The target is an HTH marR-type domain-containing protein from Pseudomonadota.

Target sequence: MTSLISEFSYFLRKLEEIEKHLKVHTLSPNEKKVVHTMVELKTKNNICNITDVVEVSGMSRSTVYKTIKKLTAKNVISLEQSPTDKRESLIKFS

Starting minibinder: MKVRELLEKMTEFLENLKEGKDVEELEKEIKELAKEVKEEVKDMSGEELEMFIEVLERFSFIMSYSRVKRKLKREKQ

Predicted structure:
């Protein structure tokens, strides 16, 4: 009890410092899930098709779009229209 | 104890990340240690496990996100 709990607590404080440094300390679970899904999808230039994010994350399309709006407002990602398919919306890391 | 060894490597990862040092070998070591730690989870109290899960979830996000940021930085150079 004494050493593991204290060690975890100390580590979480260090982790918080890094989260603030990267400006991701305020991200919700859904926001983190979208970001993590984008990392897993790995495409050239870190650009992802939103439909793929919906499918891989298991989140509803509505929830993904709401989450993308929040991530965009925080400058974590940016949204663009596919140059080759106007039906496709793309996201990329800022 | 494998859990403590994992925390040591994760701490080193965070320190190197903040300093802009290479972390790719540490990332591999951390992933391997995480597999070995599963045997020690059985011995944790509920409070220890809850905190450990939070540690793992938050660290995993940082590891993944930082990898993307490093890739983007290299592309600008």
């Amino acid at each position: 009890m004494t050493s593991l709990i204290s060690e975890f607590s100390y580590f979480l404080r260090k982790l918080e410092e890094i989260e603030k440094h990267l400006k991701v300390h305020t991200l919700s679970p859904n926001e983190k899930k979208v970001v993590h899904t984008m990392v897993e999808l790995k495409t050239k230039n870190n650009i992802c098709n939103i439909t793929d994010v919906v499918e891989v994350s298991g989140m509803s399309r509505s929830t993904v779009y709401k989450t993308i709006k929040k991530l965009t407002a925080k400058n974590v990602i940016s949204l663009e229209q596919s140059p080759t398919d106007k039906r496709e919306s793309l996201i990329k890391f800022s | 104890m494998k859990v403590r060894e994992l925390l040591e490597k994760m701490t080193e990862f965070l320190e190197n990340l903040k300093e802009g040092k290479d972390v790719e070998e540490l990332e591999k070591e951390i992933k391997e240690l995480a597999k070995e730690v599963k045997e020690e989870v059985k011995d944790m109290s509920g409070e220890e496990l809850e905190m450990f899960i939070e540690v793992l979830e938050r660290f995993s996000f940082i590891m993944s996100y930082s990898r993307v940021k490093r890739k983007l930085k290299r592309e600008k150079q």

Every structure and every effect described here comes from computational prediction rather than measurement.

We begin with p.Phe52Ile+p.Phe61His, which ranks far worse than the starting design. In that parent, binder Phe52 rests against target Phe8, while binder Phe61 lies among the target's Val24, Leu27, Lys32 and Val35. The variant cannot be placed reliably, so we have no new contacts to read. Histidine may be too polar for that largely greasy patch, but either mutation could be responsible.

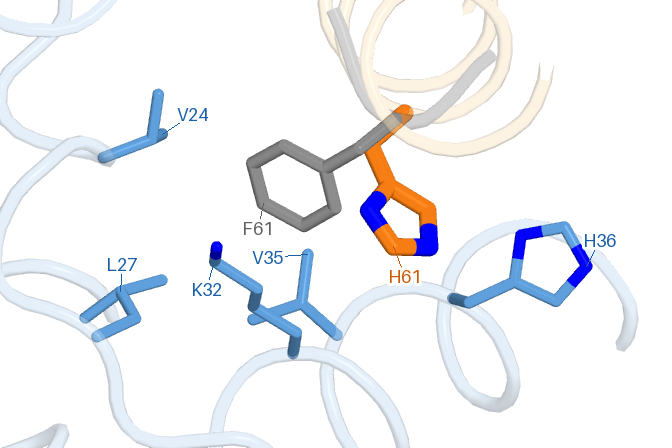
p.Phe61His beside target Val24, Leu27, Lys32, Val35 and His36, with the old side chain gray, the new one orange and the target's residues blue. Each close-up shows one of several predicted models, with close polar atoms joined by dashes; only those that persist from model to model count as bonds in the text.

With p.Met44Leu+p.Ile62Val, the modelled interaction gets stronger. Binder position 44, in a loop, only grazes the target, at Phe8 before and Leu4 after. In the binder's third helix, Ile62 contacts target Glu19 and Leu22, whereas Val62 meets Leu15. Binder Thr11 also picks up target Phe11. The smaller valine may seat the helix more comfortably, though we cannot separate the two mutations. This variant becomes the parent.

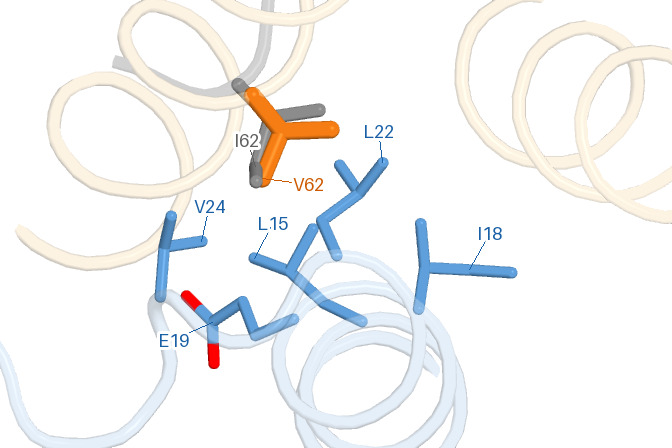
p.Ile62Val with target Leu15, Ile18, Glu19, Leu22 and Val24.

Next, p.Lys18Arg+p.Val68Ala is predicted to diminish binding sharply. At binder position 18, arginine keeps the contact with target Ile18 and trades a salt bridge to Glu17 for a hydrogen bond to His21. Binder Ala68 still touches target Phe93, as valine does, and also reaches Val39. The contacts do not readily explain so large a drop.

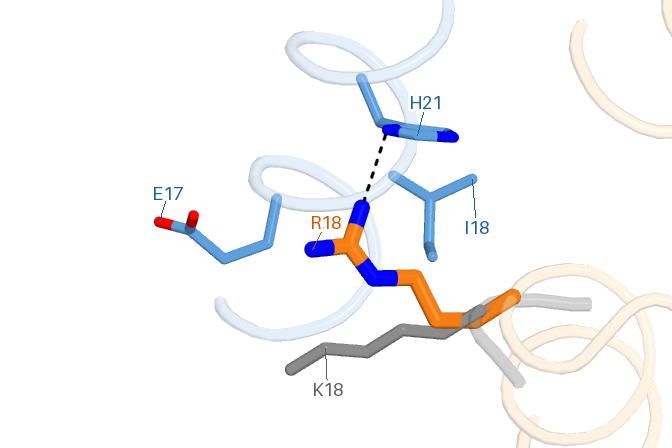
p.Lys18Arg with target Glu17, Ile18 and His21.

The pair p.Glu15His+p.Glu47Gly is predicted to be tolerated, with no real change in rank. The binder gives up the salt bridge from Glu15 to target Lys14, and most of the contact between position 47 and target Ile5. Both seem dispensable, but with nothing gained, we keep the parent.

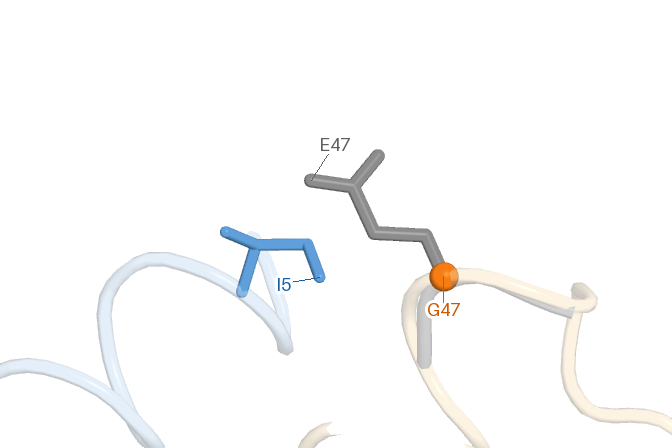
p.Glu47Gly with target Ile5.

The variant p.Glu48Lys+p.Val68Ala is expected to be a much weaker binder. Reversing the charge at binder position 48 keeps target Ile5 but loses Leu4, while Ala68 stays against target Phe93. Elsewhere, binder Thr11 leaves target Phe11, and binder Lys69 loses a hydrogen bond to the backbone of target Ser94. Two large drops now share p.Val68Ala, suggesting that valine's bulk matters.

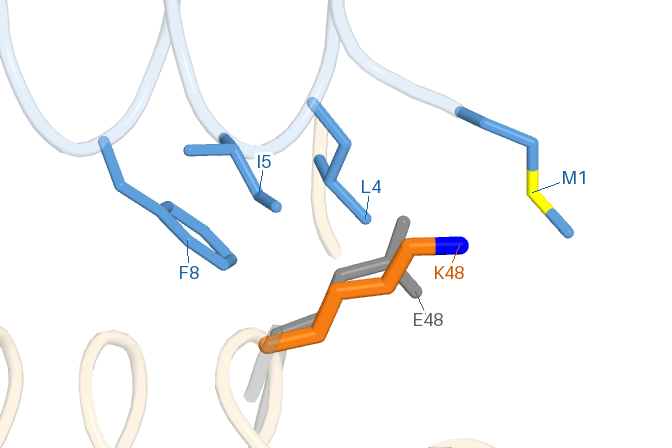
p.Glu48Lys with target Met1, Leu4, Ile5 and Phe8.

For p.Leu17Val+p.Met51Gln, the modelled interaction is essentially unchanged. Binder residue 17 merely brushes target Ile18 either way. Binder Met51 spans target Ile5, Phe8 and Ser9, whereas glutamine retains only Phe8, and binder Thr11 slips off target Phe11. Apparently a polar side chain of similar length can serve at 51.

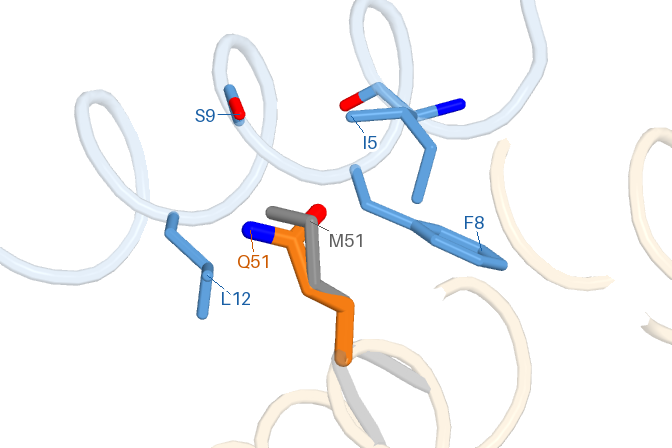
p.Met51Gln with target Ile5, Phe8, Ser9 and Leu12.

Now take p.Leu14Val+p.Glu54Leu+p.Phe61His, which is predicted to be severely damaging. Shortening binder Leu14 preserves target Phe11 and Ile18 but loses Leu15. Binder position 54 stays on target Leu12. Binder His61 keeps only target His36, abandoning Val24, Leu27, Lys32 and Val35. Farther along, binder Tyr65 leaves target Val76 and Phe93, and the backbone hydrogen bond to Ser94 disappears. Some new packing forms around target Leu15 and Ile18, but this end of the third helix seems to loosen, plausibly for want of Phe61.

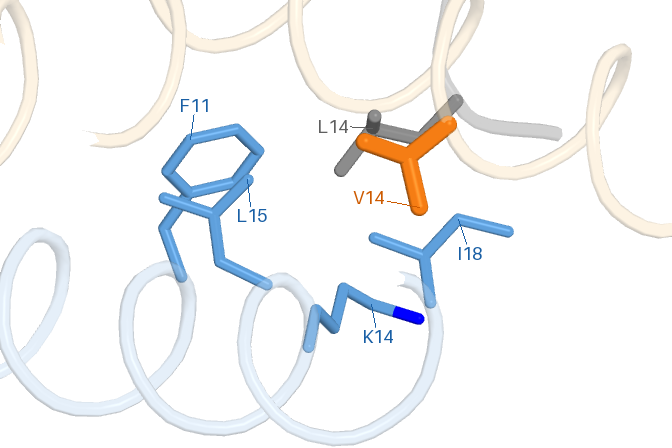
p.Leu14Val with target Phe11, Lys14, Leu15 and Ile18.

The combination p.Lys42Ala+p.Lys71Arg+p.Glu75Ala ranks level with the parent. Position 42 lies in the binder's second helix, and the others lie late in its third. None holds a lasting contact with the target before or after, which probably explains the indifference.

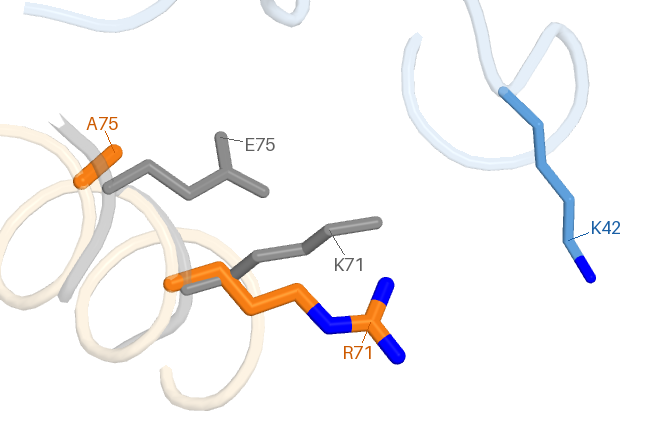
p.Lys71Arg and p.Glu75Ala with target Lys42.

With p.Glu15Met+p.Glu54Arg, predicted binding holds steady. Methionine at binder position 15 cannot form the salt bridge to target Lys14, and arginine at 54 only skims target Leu12, where glutamate packs. For a second time, that salt bridge looks optional, perhaps because water competes well for exposed charges.

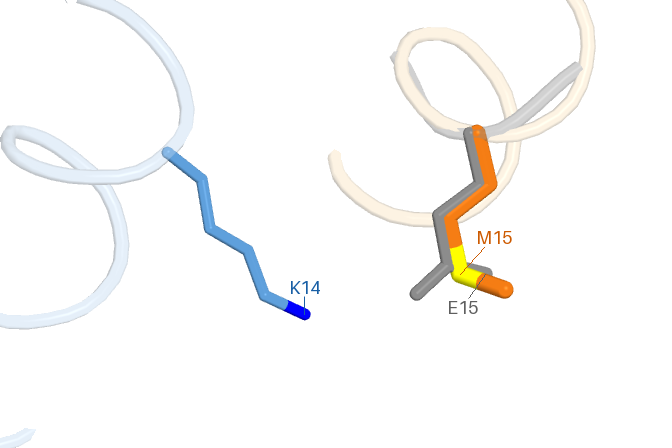
p.Glu15Met with target Lys14.

The modelled interaction gets much weaker with p.Leu7Asn+p.Phe61Glu. In the binder's first helix, Asn7 loses target Glu7 and puts a polar amide against Phe8 and Phe11. Binder Glu61 forms a salt bridge with target Lys32 but gives up the rest of phenylalanine's patch, and binder Tyr65 leaves target Phe93. Binder Arg58 gains target Leu15, and binder Lys71 hydrogen-bonds to target Thr43. These gains seem poor compensation for making two hydrophobic positions polar.

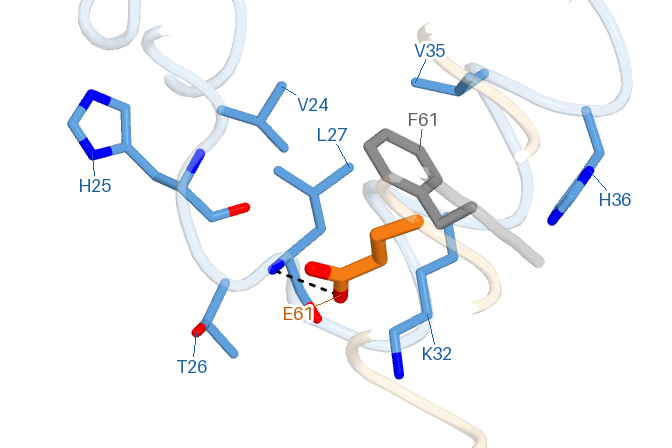
p.Phe61Glu with target Val24, His25, Thr26, Leu27, Lys32, Val35 and His36.

Then comes p.Glu47Trp+p.Glu48Lys+p.Lys71Asp, which is predicted to be tolerated, ranking much like the parent. Despite its size, binder Trp47 hardly meets target Ile5. Binder Lys48 again keeps target Ile5 without Leu4, and binder Asp71 makes a glancing contact with target Lys42. Since p.Glu48Lys is accepted here, p.Val68Ala becomes the likelier cause of the drop when those two are paired.

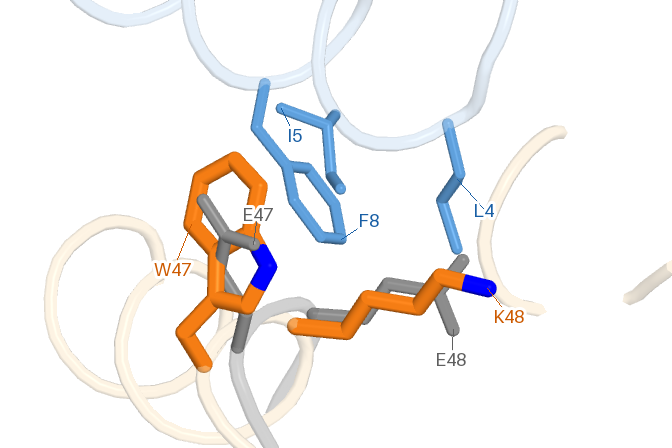
p.Glu48Lys and p.Glu47Trp with target Leu4, Ile5 and Phe8.

The variant p.Arg4Leu+p.Glu47His+p.Phe61Ala ranks far worse. Leucine at binder position 4 still lies against target Leu4 and Glu7, but lacks arginine's salt bridge to Glu7 and hydrogen bond to the Thr2 backbone. Binder His47 keeps target Ile5. Binder Ala61 holds no stable contact at all, while binder Tyr65 loses target Leu22 and binder Thr11 loses target Phe11. Every replacement of Phe61 has accompanied a large drop, although none comes alone.

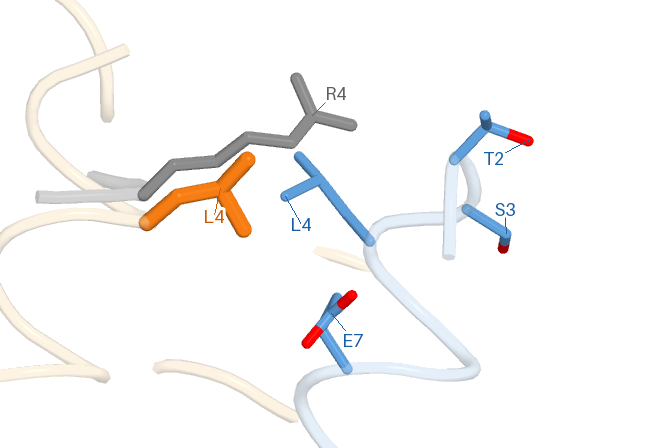
p.Arg4Leu with target Thr2, Ser3, Leu4 and Glu7.

Next, p.Arg4His+p.Glu54Phe+p.Val55Phe is expected to be a weaker binder. Binder His4 hydrogen-bonds to target Glu7, but the salt bridge and the bond to Thr2 are gone. Binder Phe54 leaves target Leu12, and binder Phe55 keeps target Phe8 and Leu12 while losing Phe11. The binder's first helix also changes partners: Val3 leaves target Phe8, Thr11 trades target Phe11 and Lys14 for Tyr10, and Glu15 hydrogen-bonds to that tyrosine. Binder Glu8 ends up near the like-charged target Glu7. A bulky ring at 55 may be crowding the interface, though the arginine's loss could also contribute.

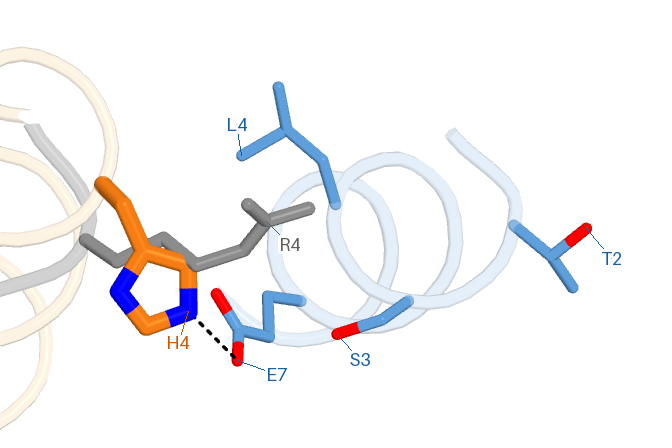
p.Arg4His with target Thr2, Ser3, Leu4 and Glu7.

The combination p.Phe52Tyr+p.Ser64Met+p.Lys71Arg is predicted to boost binding. Binder Tyr52 keeps an aromatic ring on target Phe8, and binder Arg71 remains clear of the target. Binder Ser64 has no settled partner, but methionine reaches target Val35, His36 and Val39, extending the patch beside binder Phe61. That long, flexible, nonpolar side chain is the likeliest source of the gain, though it is not tested alone. Binder Thr11 loses target Phe11, evidently an affordable loss. This variant becomes the parent.

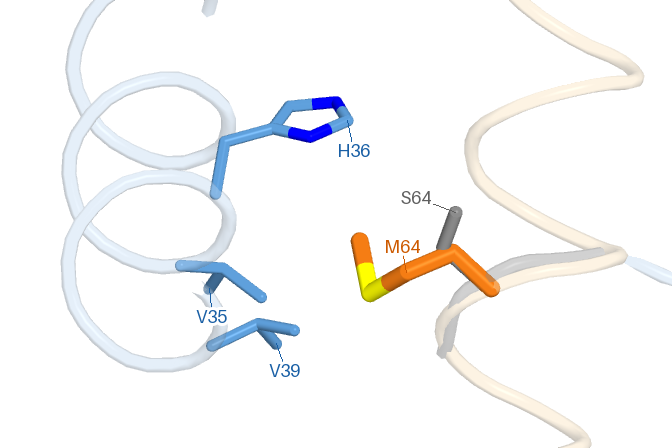
p.Ser64Met with target Val35, His36 and Val39.

Against this parent, p.Thr11Ser+p.Leu72Glu ranks worse. Binder Ser11 replaces threonine's packing on target Lys14 with a hydrogen bond. Binder Leu72 rests on target Phe93, which glutamate scarcely reaches. Both mutations remove nonpolar contact, and a carboxylate is probably a poor neighbor for that ring.

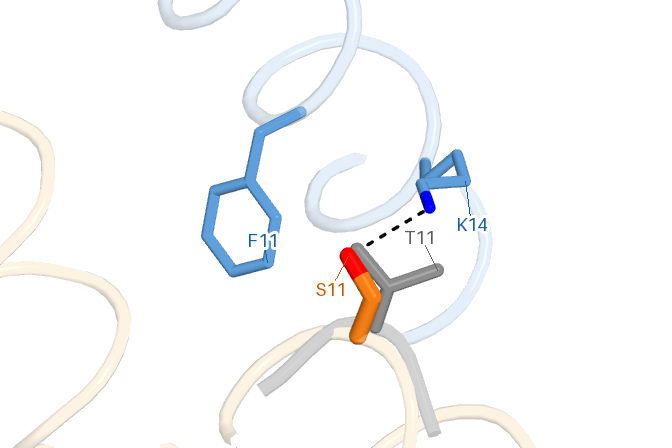
p.Thr11Ser with target Phe11 and Lys14.

With p.Lys18Leu+p.Val68Ala, the modelled interaction gets weaker. Binder Leu18 keeps target Ile18 and adds His21. Binder Ala68, however, only brushes target Val39 and Phe93, where valine sits firmly on Phe93, and binder Phe61 loses target His36. Alanine at 68 has accompanied a decline with each partner mutation, so it is probably too small, though a cost from changing Lys18 remains possible.

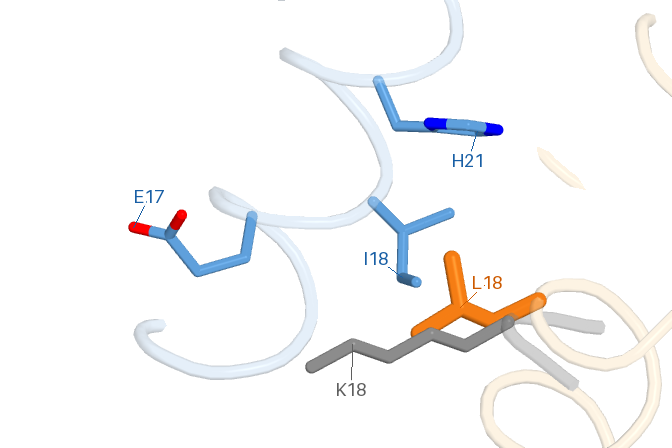
p.Lys18Leu with target Glu17, Ile18 and His21.

The best design overall therefore carries p.Met44Leu+p.Phe52Tyr+p.Ile62Val+p.Ser64Met+p.Lys71Arg. It ranks better than the start, and its interface is predicted with confidence.

Final sequence: MKVRELLEKMTEFLENLKEGKDVEELEKEIKELAKEVKEEVKDLSGEELEMYIEVLERFSFVMMYSRVKRRLKREKQ

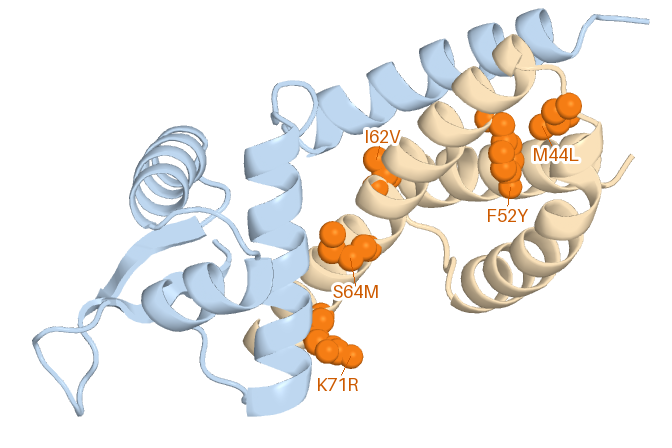
The whole final complex, with the target pale blue, the binder pale orange and the side chains that differ from the start as orange spheres.

So what does this target want? The predictions favor hydrophobic coverage of two regions. The first is the helical face bearing target Phe8, Phe11, Leu12, Leu15 and Ile18. The binder meets it with Leu7, Met10 and Leu14 from its first helix, and with an aromatic ring at 52, Phe59 and compact valines at 55 and 62 from its third. At the edge, binder Arg4 pairs with target Glu7, and binder Arg58 with target Glu19.

The second region runs from target Val24 and Leu27 across Val35, His36 and Val39 to Phe93. Here the predictions favor a large nonpolar ring at binder position 61, methionine at 64, tyrosine at 65, and aliphatic side chains with some bulk, Val68 and Leu72, against target Phe93.

Binder positions 15, 17, 42, 47, 48, 51, 71 and 75 look permissive. Bearing in mind that every mutation comes with others, the predictions argue most against polar or tiny residues at 61 and alanine at 68. More tentatively, they disfavor polar residues at 7 and 72, shorter side chains at 11 and 14, a bulky ring at 55, and replacing Arg4 or Lys18. In these models, a new hydrogen bond or salt bridge does not appear to repay lost hydrophobic packing.